Designing an antibody Fv against the Src SH2 domain

Our target is the SH2 domain of the tyrosine-protein kinase transforming protein Src, from Rous sarcoma virus subgroup A.

Target sequence: WYFGKITRRESERLLLNPENPRGTFLVRESETTKGAYCLSVSDFDNAKGLNVKHYKIRKLDSGGFYITSRTQFSSLQQLVAYYSKHADGLCHRLTNVC

Starting Fv, numbered sequentially along each chain: VH: QVQLVQSGAEVKKPGSSVKVSCKASGGTFKNNEFSWVRQAPGQGLEWMGGIILFIGFINYAQKFQGRVTITADESSAYMELSSLRSEDTAVYYCATTDIMPSKEKETYWGQGTLVTVSS VL: DIQMTQSPSTLSASVGDRVTITCRASQNVLNYLAWYQQKPGKAPNLLIYKASTLYTGVPSRFSGSGSGTEFTLTISSLQPDDLATYYCQQDFPSYTFGQGTKVEVK

Co-folded model of the target and the binder:
Amino acid sequence: WYFGKITRRESERLLLNPENPRGTFLVRESETTKGAYCLSVSDFDNAKGLNVKHYKIRKLDSGGFYITSRTQFSSLQQLVAYYSKHADGLCHRLTNVC
Amino acid sequence: QVQLVQSGAEVKKPGSSVKVSCKASGGTFKNNEFSWVRQAPGQGLEWMGGIILFIGFINYAQKFQGRVTITADESSAYMELSSLRSEDTAVYYCATTDIMPSKEKETYWGQGTLVTVSS
Amino acid sequence: DIQMTQSPSTLSASVGDRVTITCRASQNVLNYLAWYQQKPGKAPNLLIYKASTLYTGVPSRFSGSGSGTEFTLTISSLQPDDLATYYCQQDFPSYTFGQGTKVEVK
């Protein structure tokens, strides 16, 4: 699920596949913030159809990772495991590896 | 009807290893988490670790880091505990939970496997 | 790992009594807390998940409340079938169990 240094556009190309169920995801480096990551997630709704949501994953100097500061993780793996079980403000829980 | 069936009881010597298996049937488990929980005689429940296959996430309780290995395939989970000591004598349970309940949460437990460590 | 502390460790009560068990987490676990019941020689049974959601088939005399670091399991009117040991468990990140509360008949 970790795609490294790919662009936002490339992540959308990969995720905007009609065969991808809601919650198909990848993690990539942030294009705009050094040392940050992005969680890119496929979604579907009647108004927009198939679409992609992007969430910035911040890293603390003290070593934590988070999308919202209330819920922090010690690794990207733990973050992904958490959101595979809980949507918790995301458009959908993580369901499928891209 | 989902069922978890574990391998049979084992007697082991100190310093050896044990591998307990857990076979799941009666459903599909790709969106499930498998966990291993043990209980020493007269003691409480102790979570050892778990696995979520579709993302490749394995987590171990800190106490067991370095001694426990959890693996799984589509329908079976395995737990191997090495460097056994007498305090590792316990009943070992596997459990599975659908982490994406489409309707209601479903949780199932195996029957338990007694592992006795004695000289 | 998050530590879970239950109180009391042992509880004696009569049939029909209201029973309350508390569970305290060392860190905020939001509402990701489960309660289990275990009878001697058997695997644990799930009672409550997400702090207050009753598992399918569990009698309505069981209820759960709380969030963050402090949680409560309540049995509104104790029945003979409820004599067991009860465990709380935080659901993520480390799935830690409390030490258990044994409920006995007075």
């Amino acid at each position: 699920w970790y795609f490294g240094k790919i662009t936002r556009r490339e992540s959308e190309r990969l995720l905007l596949n009609p065969e991808n169920p809601r919650g198909t995801f990848l993690v990539r480096e942030s294009e705009t913030t050094k040392g940050a990551y992005c969680l890119s997630v496929s979604d579907f709704d009647n108004a927009k159809g198939l679409n992609v949501k992007h969430y910035k994953i911040r890293k603390l100097d003290s070593g934590g990772f988070y999308i919202t500061s209330r819920t922090q993780f010690s690794s990207l793996q733990q973050l992904v495991a958490y959101y595979s079980k809980h949507a918790d403000g995301l458009c959908h829980r993580l369901t499928n590896v891209c | 009807q989902v069922q978890l069936v574990q391998s049979g009881a084992e007697v082991k010597k100190p310093g050896s290893s044990v591998k307990v298996s857990c076979k799941a049937s009666g459903g599909t488990f790709k969106n499930n988490e498998f966990s291993w929980v043990r209980q020493a005689p007269g003691q409480g429940l102790e979570w050892m670790g778990g696995i979520i296959l579709f993302i490749g996430f394995i987590n171990y309780a800190q106490k067991f880091q370095g001694r426990v290995t959890i693996t799984a395939d589509e329908s079976s989970a395995y737990m191997e505990l090495s460097s056994l000591r007498s305090e590792d004598t316990a009943v070992y349970y596997c459990a599975t939970t659908d982490i994406m309940p489409s309707k209601e949460k479903e949780t199932y437990w195996g029957q338990g496997t007694l592992v006795t460590v004695s000289s | 790992d998050i530590q879970m502390t239950q109180s009391p460790s042992t509880l004696s009560a009569s049939v029909g009594d209201r029973v309350t068990i508390t569970c305290r987490a060392s860190q905020n676990v939001l509402n990701y807390l489960a309660w289990y019941q275990q009878k001697p020689g058997k695997a644990p049974n799930l009672l409550i998940y997400k702090a207050s959601t009753l598992y399918t088939g569990v009698p309505s005399r069981f209820s759960g409340s709380g969030s963050g670091t402090e949680f409560t399991l309540t049995i509104s009117s104790l029945q003979p079938d409820d004599l067991a040991t009860y465990y709380c468990q935080q659901d993520f990140p480390s799935y830690t169990f409390g030490q258990g509360t044994k409920v006995e008949v007075k």

Every structure here is computed, and every verdict on binding is a prediction from a modelled interface, not a measurement.

We begin with light-chain Y32T+F92R, which scores below the starting design. In CDR-L1, Tyr32 hydrogen-bonds to target Tyr82 and rests against it and His86, while Phe92 in CDR-L3 lies among target Phe73, Gln78, Ala81 and Tyr82. With both rings gone, the variant cannot be placed reliably. Lost aromatic packing is a plausible cause, though we cannot separate the edits.

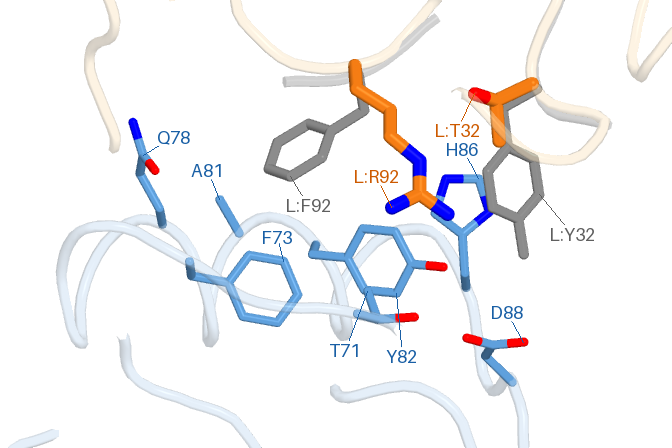
Light-chain Y32T+F92R laid onto the earlier pose near target Phe73, Tyr82 and His86, with old side chains gray, new ones orange and target residues blue. In every panel, a dashed line is a polar contact in that particular model; the discussion ignores those that don't recur across predictions.

With light-chain F92H+P93L, the modelled interface improves. Of the phenylalanine's partners, His92 keeps only target Tyr82, but Leu93 reaches target Phe73, where proline had no lasting contact. Heavy-chain Ile52 also gains packing against target Lys85. The two neighbours may cover this aromatic patch better than one ring does. We carry both edits forward.

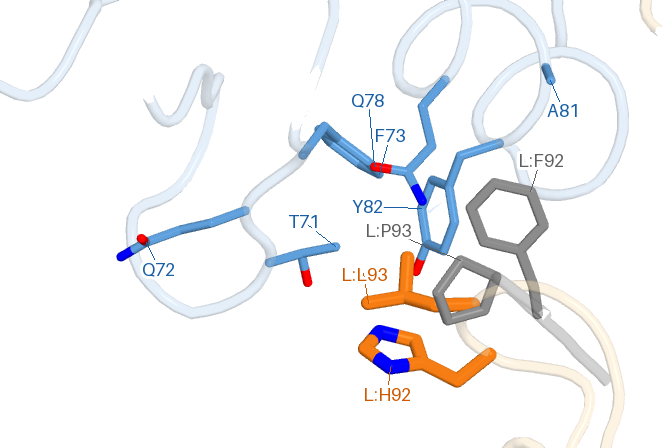
Light-chain F92H+P93L beside target Phe73 and Tyr82.

Heavy-chain F54L scores far below the best design so far. Phe54, in CDR-H2, nestles against target Ser84, Leu94, Thr95 and Asn96, and the leucine variant has no dependable placement. Being hydrophobic is apparently not enough here; a shorter, branched side chain may fail to span the site.

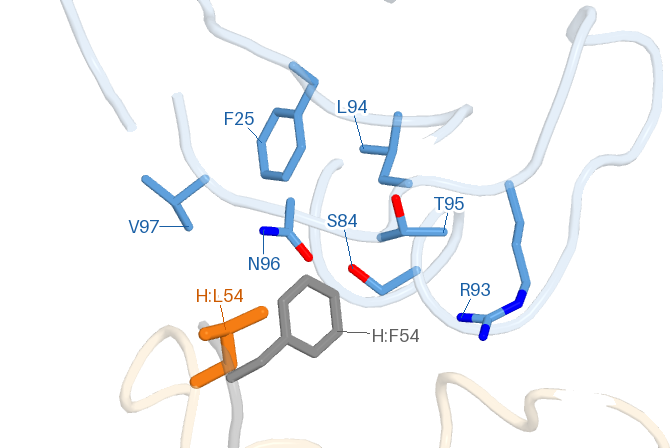
Heavy-chain F54L near target Ser84, Leu94, Thr95 and Asn96.

Now take heavy-chain F54L + light-chain H92Y: the modelled interface deteriorates sharply. This replaces both the Phe54 ring and the histidine lying against target Tyr82, and again the binding position is uncertain. F54L does comparable harm alone, so we learn only that the tyrosine does not rescue it.

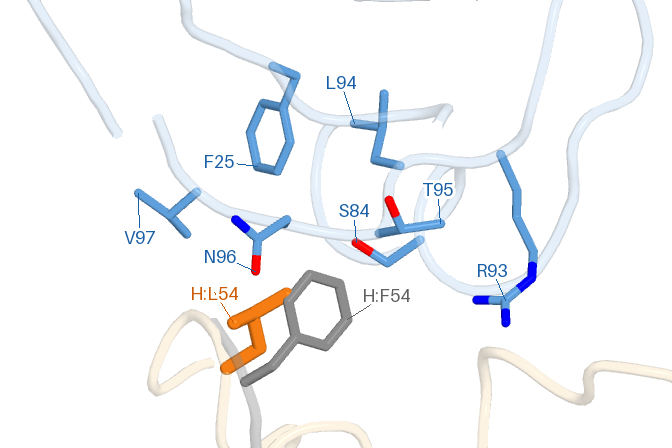
The heavy-chain F54L edit of this pair, with target Ser84 and Leu94 to Asn96.

Heavy-chain I55V + light-chain L93P scores far below the best design so far. Ile55, in CDR-H2, covers a hydrophobic patch of target Phe25, Val80 and Ala81, and valine is one carbon smaller. Restoring proline removes the leucine that meets target Phe73. No trustworthy arrangement emerges, and either loss of nonpolar surface could be responsible.

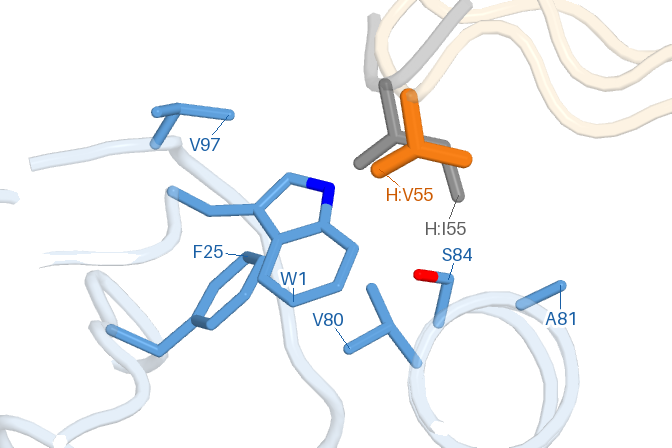
Heavy-chain I55V facing target Phe25, Val80 and Ala81.

Next comes heavy-chain I99L, and the modelled interface improves greatly. In CDR-H3, Ile99 lies against target Lys85 and Arg93, with its backbone hydrogen-bonded to Arg93. Leucine keeps that bond and the Lys85 contact but gives up the Arg93 packing, so the contacts do not explain the gain. Perhaps moving the branch away from the backbone eases the loop's fit. We keep Leu99.

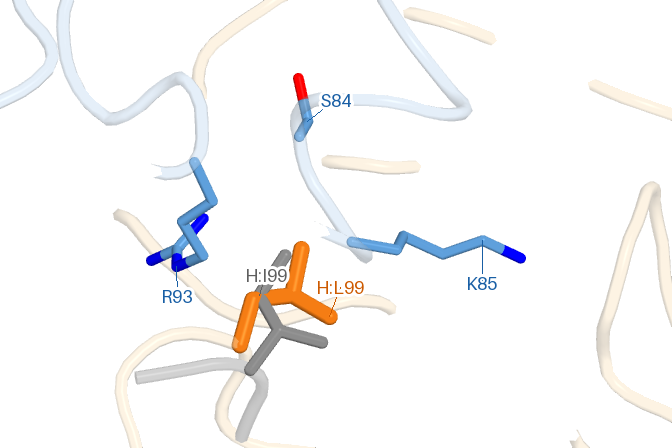
Heavy-chain I99L with target Lys85 and Arg93.

Heavy-chain I55P + light-chain L30Y scores far below the best design so far. Tyr30, in CDR-L1, turns a glancing contact into packing on target Arg70 and Thr71 and a hydrogen bond to the Arg70 backbone. But the antibody shifts, and Pro55 trades target Val80 and Ala81 for Ser84 and Thr95. Heavy-chain Lys30, Ile52 and Phe54 lose contacts too. Proline may distort CDR-H2, outweighing anything the tyrosine adds.

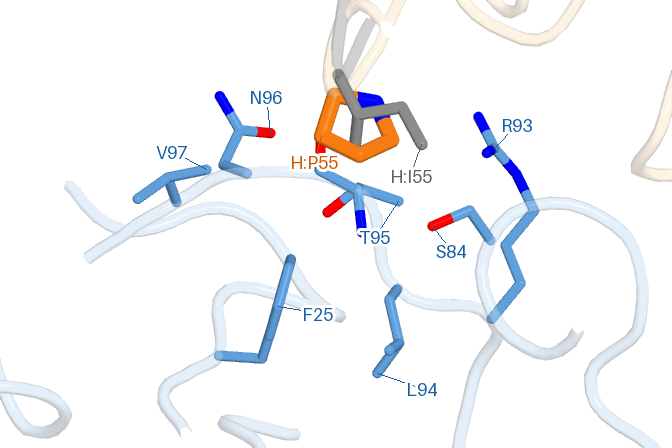
Heavy-chain I55P near target Phe25, Ser84 and Thr95, with the old binder laid onto the new pose.

With heavy-chain N31Y + light-chain H92Y, the modelled interface deteriorates. Locally, both look productive. Tyr31 in CDR-H1 hydrogen-bonds to target Asn96, where asparagine only grazed the surface, and Tyr92 adds target Thr71 and His86 to its Tyr82 contact. However, heavy-chain Lys30 loses its bond to Asn96, and heavy-chain Phe54 loses target Leu94 and Asn96. The new contacts seem to displace more useful ones.

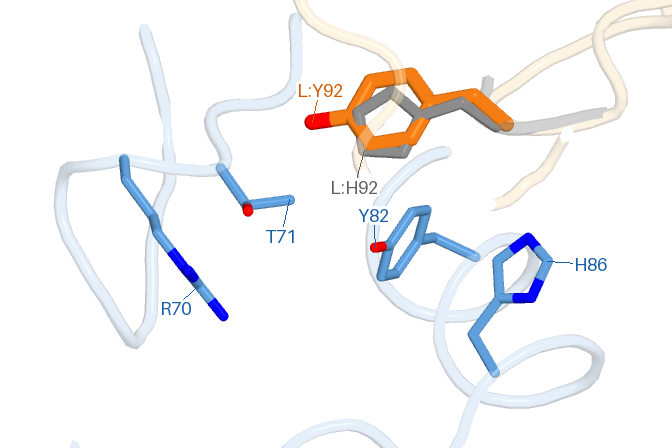
Light-chain H92Y among target Thr71, Tyr82 and His86.

Heavy-chain K105Y + light-chain Y95N scores above the best design so far. Lys105, in CDR-H3, has no stable partner, whereas tyrosine lies against target Arg93 and hydrogen-bonds to both it and the Lys85 backbone. A neutral ring plausibly suits this basic surface better than another positive charge. Light-chain position 95 only brushes Lys85 before and after. Meanwhile, light-chain Asp91 regains a salt bridge to Lys85, and heavy-chain Pro101 meets target His92 and Arg93 as heavy-chain Met100 leaves Arg93. Neither edit is tested alone, and both go forward.

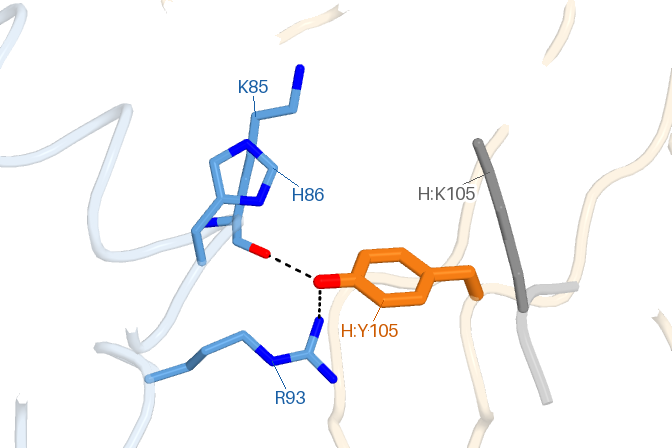
Heavy-chain K105Y beside target Lys85 and Arg93.

Under heavy-chain K30M+N31L, the modelled interface deteriorates. In CDR-H1, Lys30 hydrogen-bonds to target Asn96, and Asn31 to the backbone of target Thr95. The nonpolar replacements can make neither bond and scarcely reach the target, while heavy-chain Leu99, Met100 and Pro101 also lose packing. This edge appears to want polar partners.

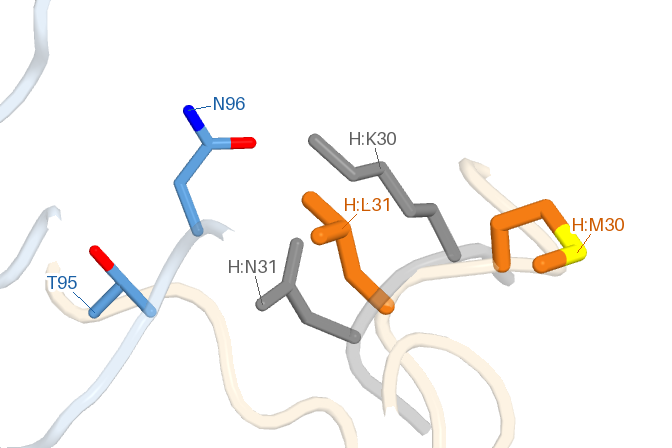
Heavy-chain K30M+N31L next to target Thr95 and Asn96.

Heavy-chain F54Y + light-chain L30F scores below the best design so far. Tyr54 hydrogen-bonds to target Ser84 and the Leu94 backbone, but stops packing against Ser84 and Asn96. Phe30 settles against target Arg70, which leucine only skimmed, and heavy-chain Pro101 gains target Thr95. These additions apparently fail to repay the altered fit at position 54, though the pair leaves the cause open.

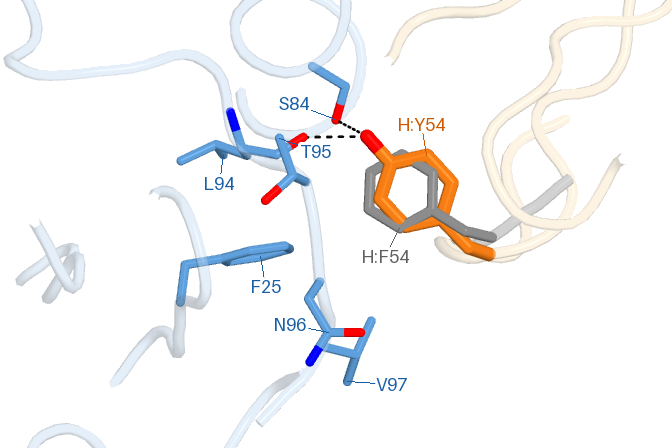
Heavy-chain F54Y with target Ser84, Leu94 and Asn96.

When we make heavy-chain L99R + light-chain Y32K, the modelled interface deteriorates severely. Arg99 keeps leucine's contacts and adds packing on target Arg93. Lys32 stays against target His86 and turns a hydrogen bond with Asp88 into a salt bridge. Yet heavy-chain Tyr105 loses its hydrogen bonds, and heavy-chain Glu33 its packing on target Lys85. Positive charge beside Lys85 and Arg93 is a likely problem, although losing the Tyr32 ring may also matter.

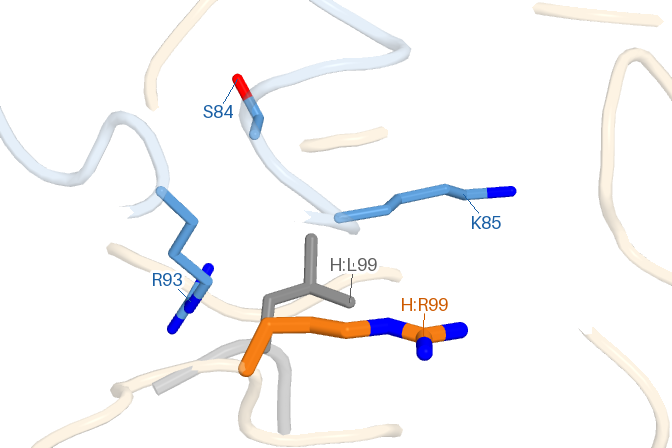
Heavy-chain L99R near target Lys85 and Arg93.

Heavy-chain F57Y scores about level with the best design so far. Either ring at this CDR-H2 position lies along the target helix at Gln77, Gln78 and Ala81. The hydroxyl finds no new partner and seems simply to be tolerated. We stay with Phe57.

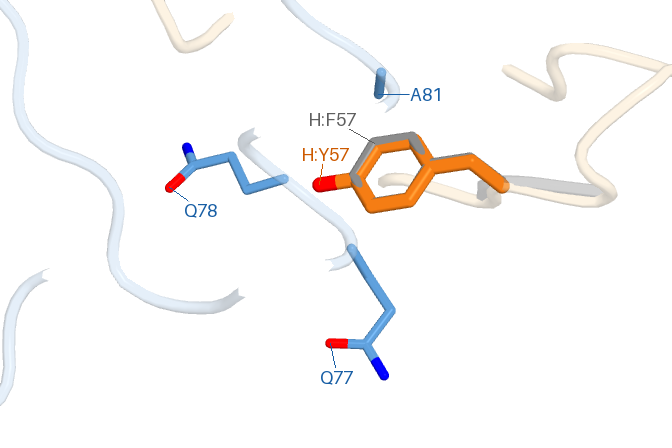
Heavy-chain F57Y along target Gln77, Gln78 and Ala81.

Heavy-chain F54M + light-chain D91G leaves the score essentially unchanged. Met54 keeps target Leu94, Thr95 and Asn96 and exchanges Ser84 for Phe25, so its flexible chain may fit where leucine cannot. Gly91, in CDR-L3, loses the salt bridge to target Lys85, but its backbone still hydrogen-bonds to His86. The edits could each be neutral or could offset one another, and neither is kept.

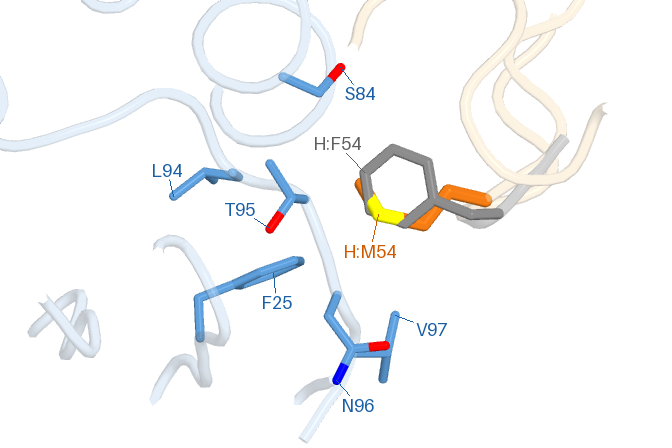
Heavy-chain F54M among target Phe25, Leu94, Thr95 and Asn96.

Heavy-chain F54Y, on its own, scores below the best design so far. The hydrogen bonds to target Ser84 and the Leu94 backbone appear again, but of phenylalanine's packing partners only Thr95 remains. Elsewhere, the heavy-chain Ile55 backbone gains a bond to target Trp1, and heavy-chain Glu33 loses packing on Lys85. Here we can blame the hydroxyl, which probably finds its partners at the expense of a snug ring.

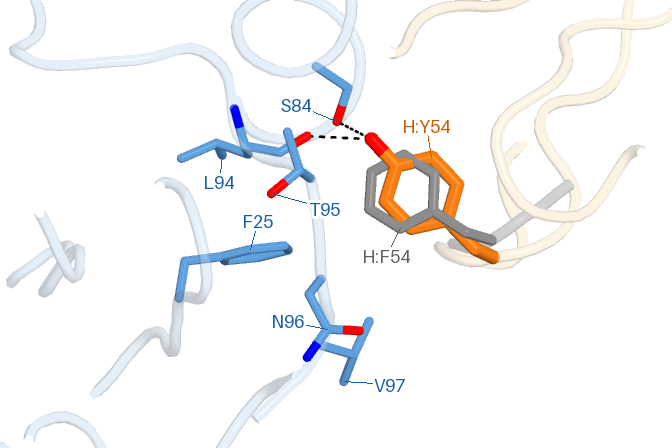
Heavy-chain F54Y alone, beside target Ser84, Leu94 and Thr95.

With heavy-chain E33S + light-chain D91W, the modelled interface deteriorates steeply. Glu33 in CDR-H1 and Asp91 both form salt bridges with target Lys85, and the variant has no credible docking position. Since losing Asp91 was tolerated alongside F54M, the trouble may be the loss of Glu33, the loss of both acids, or tryptophan's bulk.

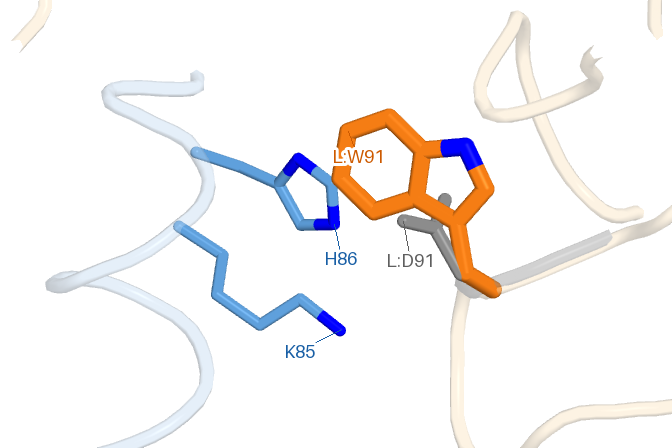
Light-chain D91W laid onto the earlier pose, near target Lys85 and His86.

The best design overall carries heavy-chain I99L+K105Y and light-chain F92H+P93L+Y95N. It scores far above the start, and its interface is predicted with confidence.

Final sequence: VH: QVQLVQSGAEVKKPGSSVKVSCKASGGTFKNNEFSWVRQAPGQGLEWMGGIILFIGFINYAQKFQGRVTITADESSAYMELSSLRSEDTAVYYCATTDLMPSKEYETYWGQGTLVTVSS VL: DIQMTQSPSTLSASVGDRVTITCRASQNVLNYLAWYQQKPGKAPNLLIYKASTLYTGVPSRFSGSGSGTEFTLTISSLQPDDLATYYCQQDHLSNTFGQGTKVEVK

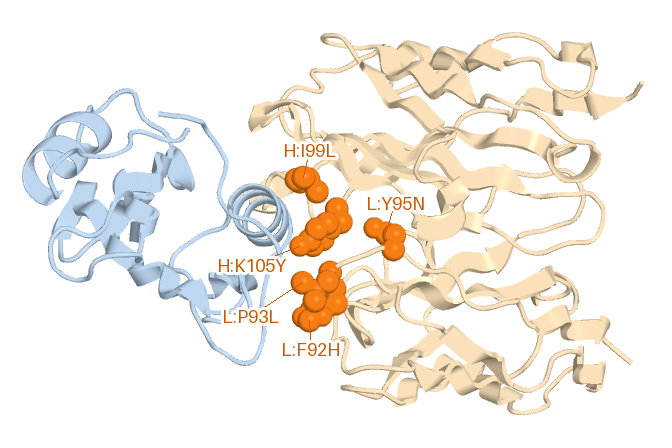
The final complex, with the target pale blue, the binder pale orange and side chains that differ from the start as orange spheres.

So what does this target want? Around its Lys85 and Arg93, the predictions favor acidic and neutral partners: heavy-chain Glu33, Leu99 and Tyr105, with light-chain Asp91 apparently more dispensable. Leucine over isoleucine at heavy-chain 99 is the clearest single gain.

They also favor a hydrophobic CDR-H2, with phenylalanine or possibly methionine at heavy-chain 54, isoleucine at 55, and phenylalanine or tyrosine at 57. Polar heavy-chain Lys30 and Asn31 hold target Asn96 and Thr95. Light-chain His92 and Leu93 share target Tyr82 and Phe73, while light-chain Tyr32 meets His86 and Asp88.

The predictions argue against leucine or tyrosine at heavy-chain 54. On the weaker evidence of paired edits, they also discourage valine or proline at heavy-chain 55, nonpolar residues at heavy-chain 30 and 31, added positive charge near target Lys85, and removing both of its acidic partners. In these models, a new contact seldom pays when it unsettles the ones already there.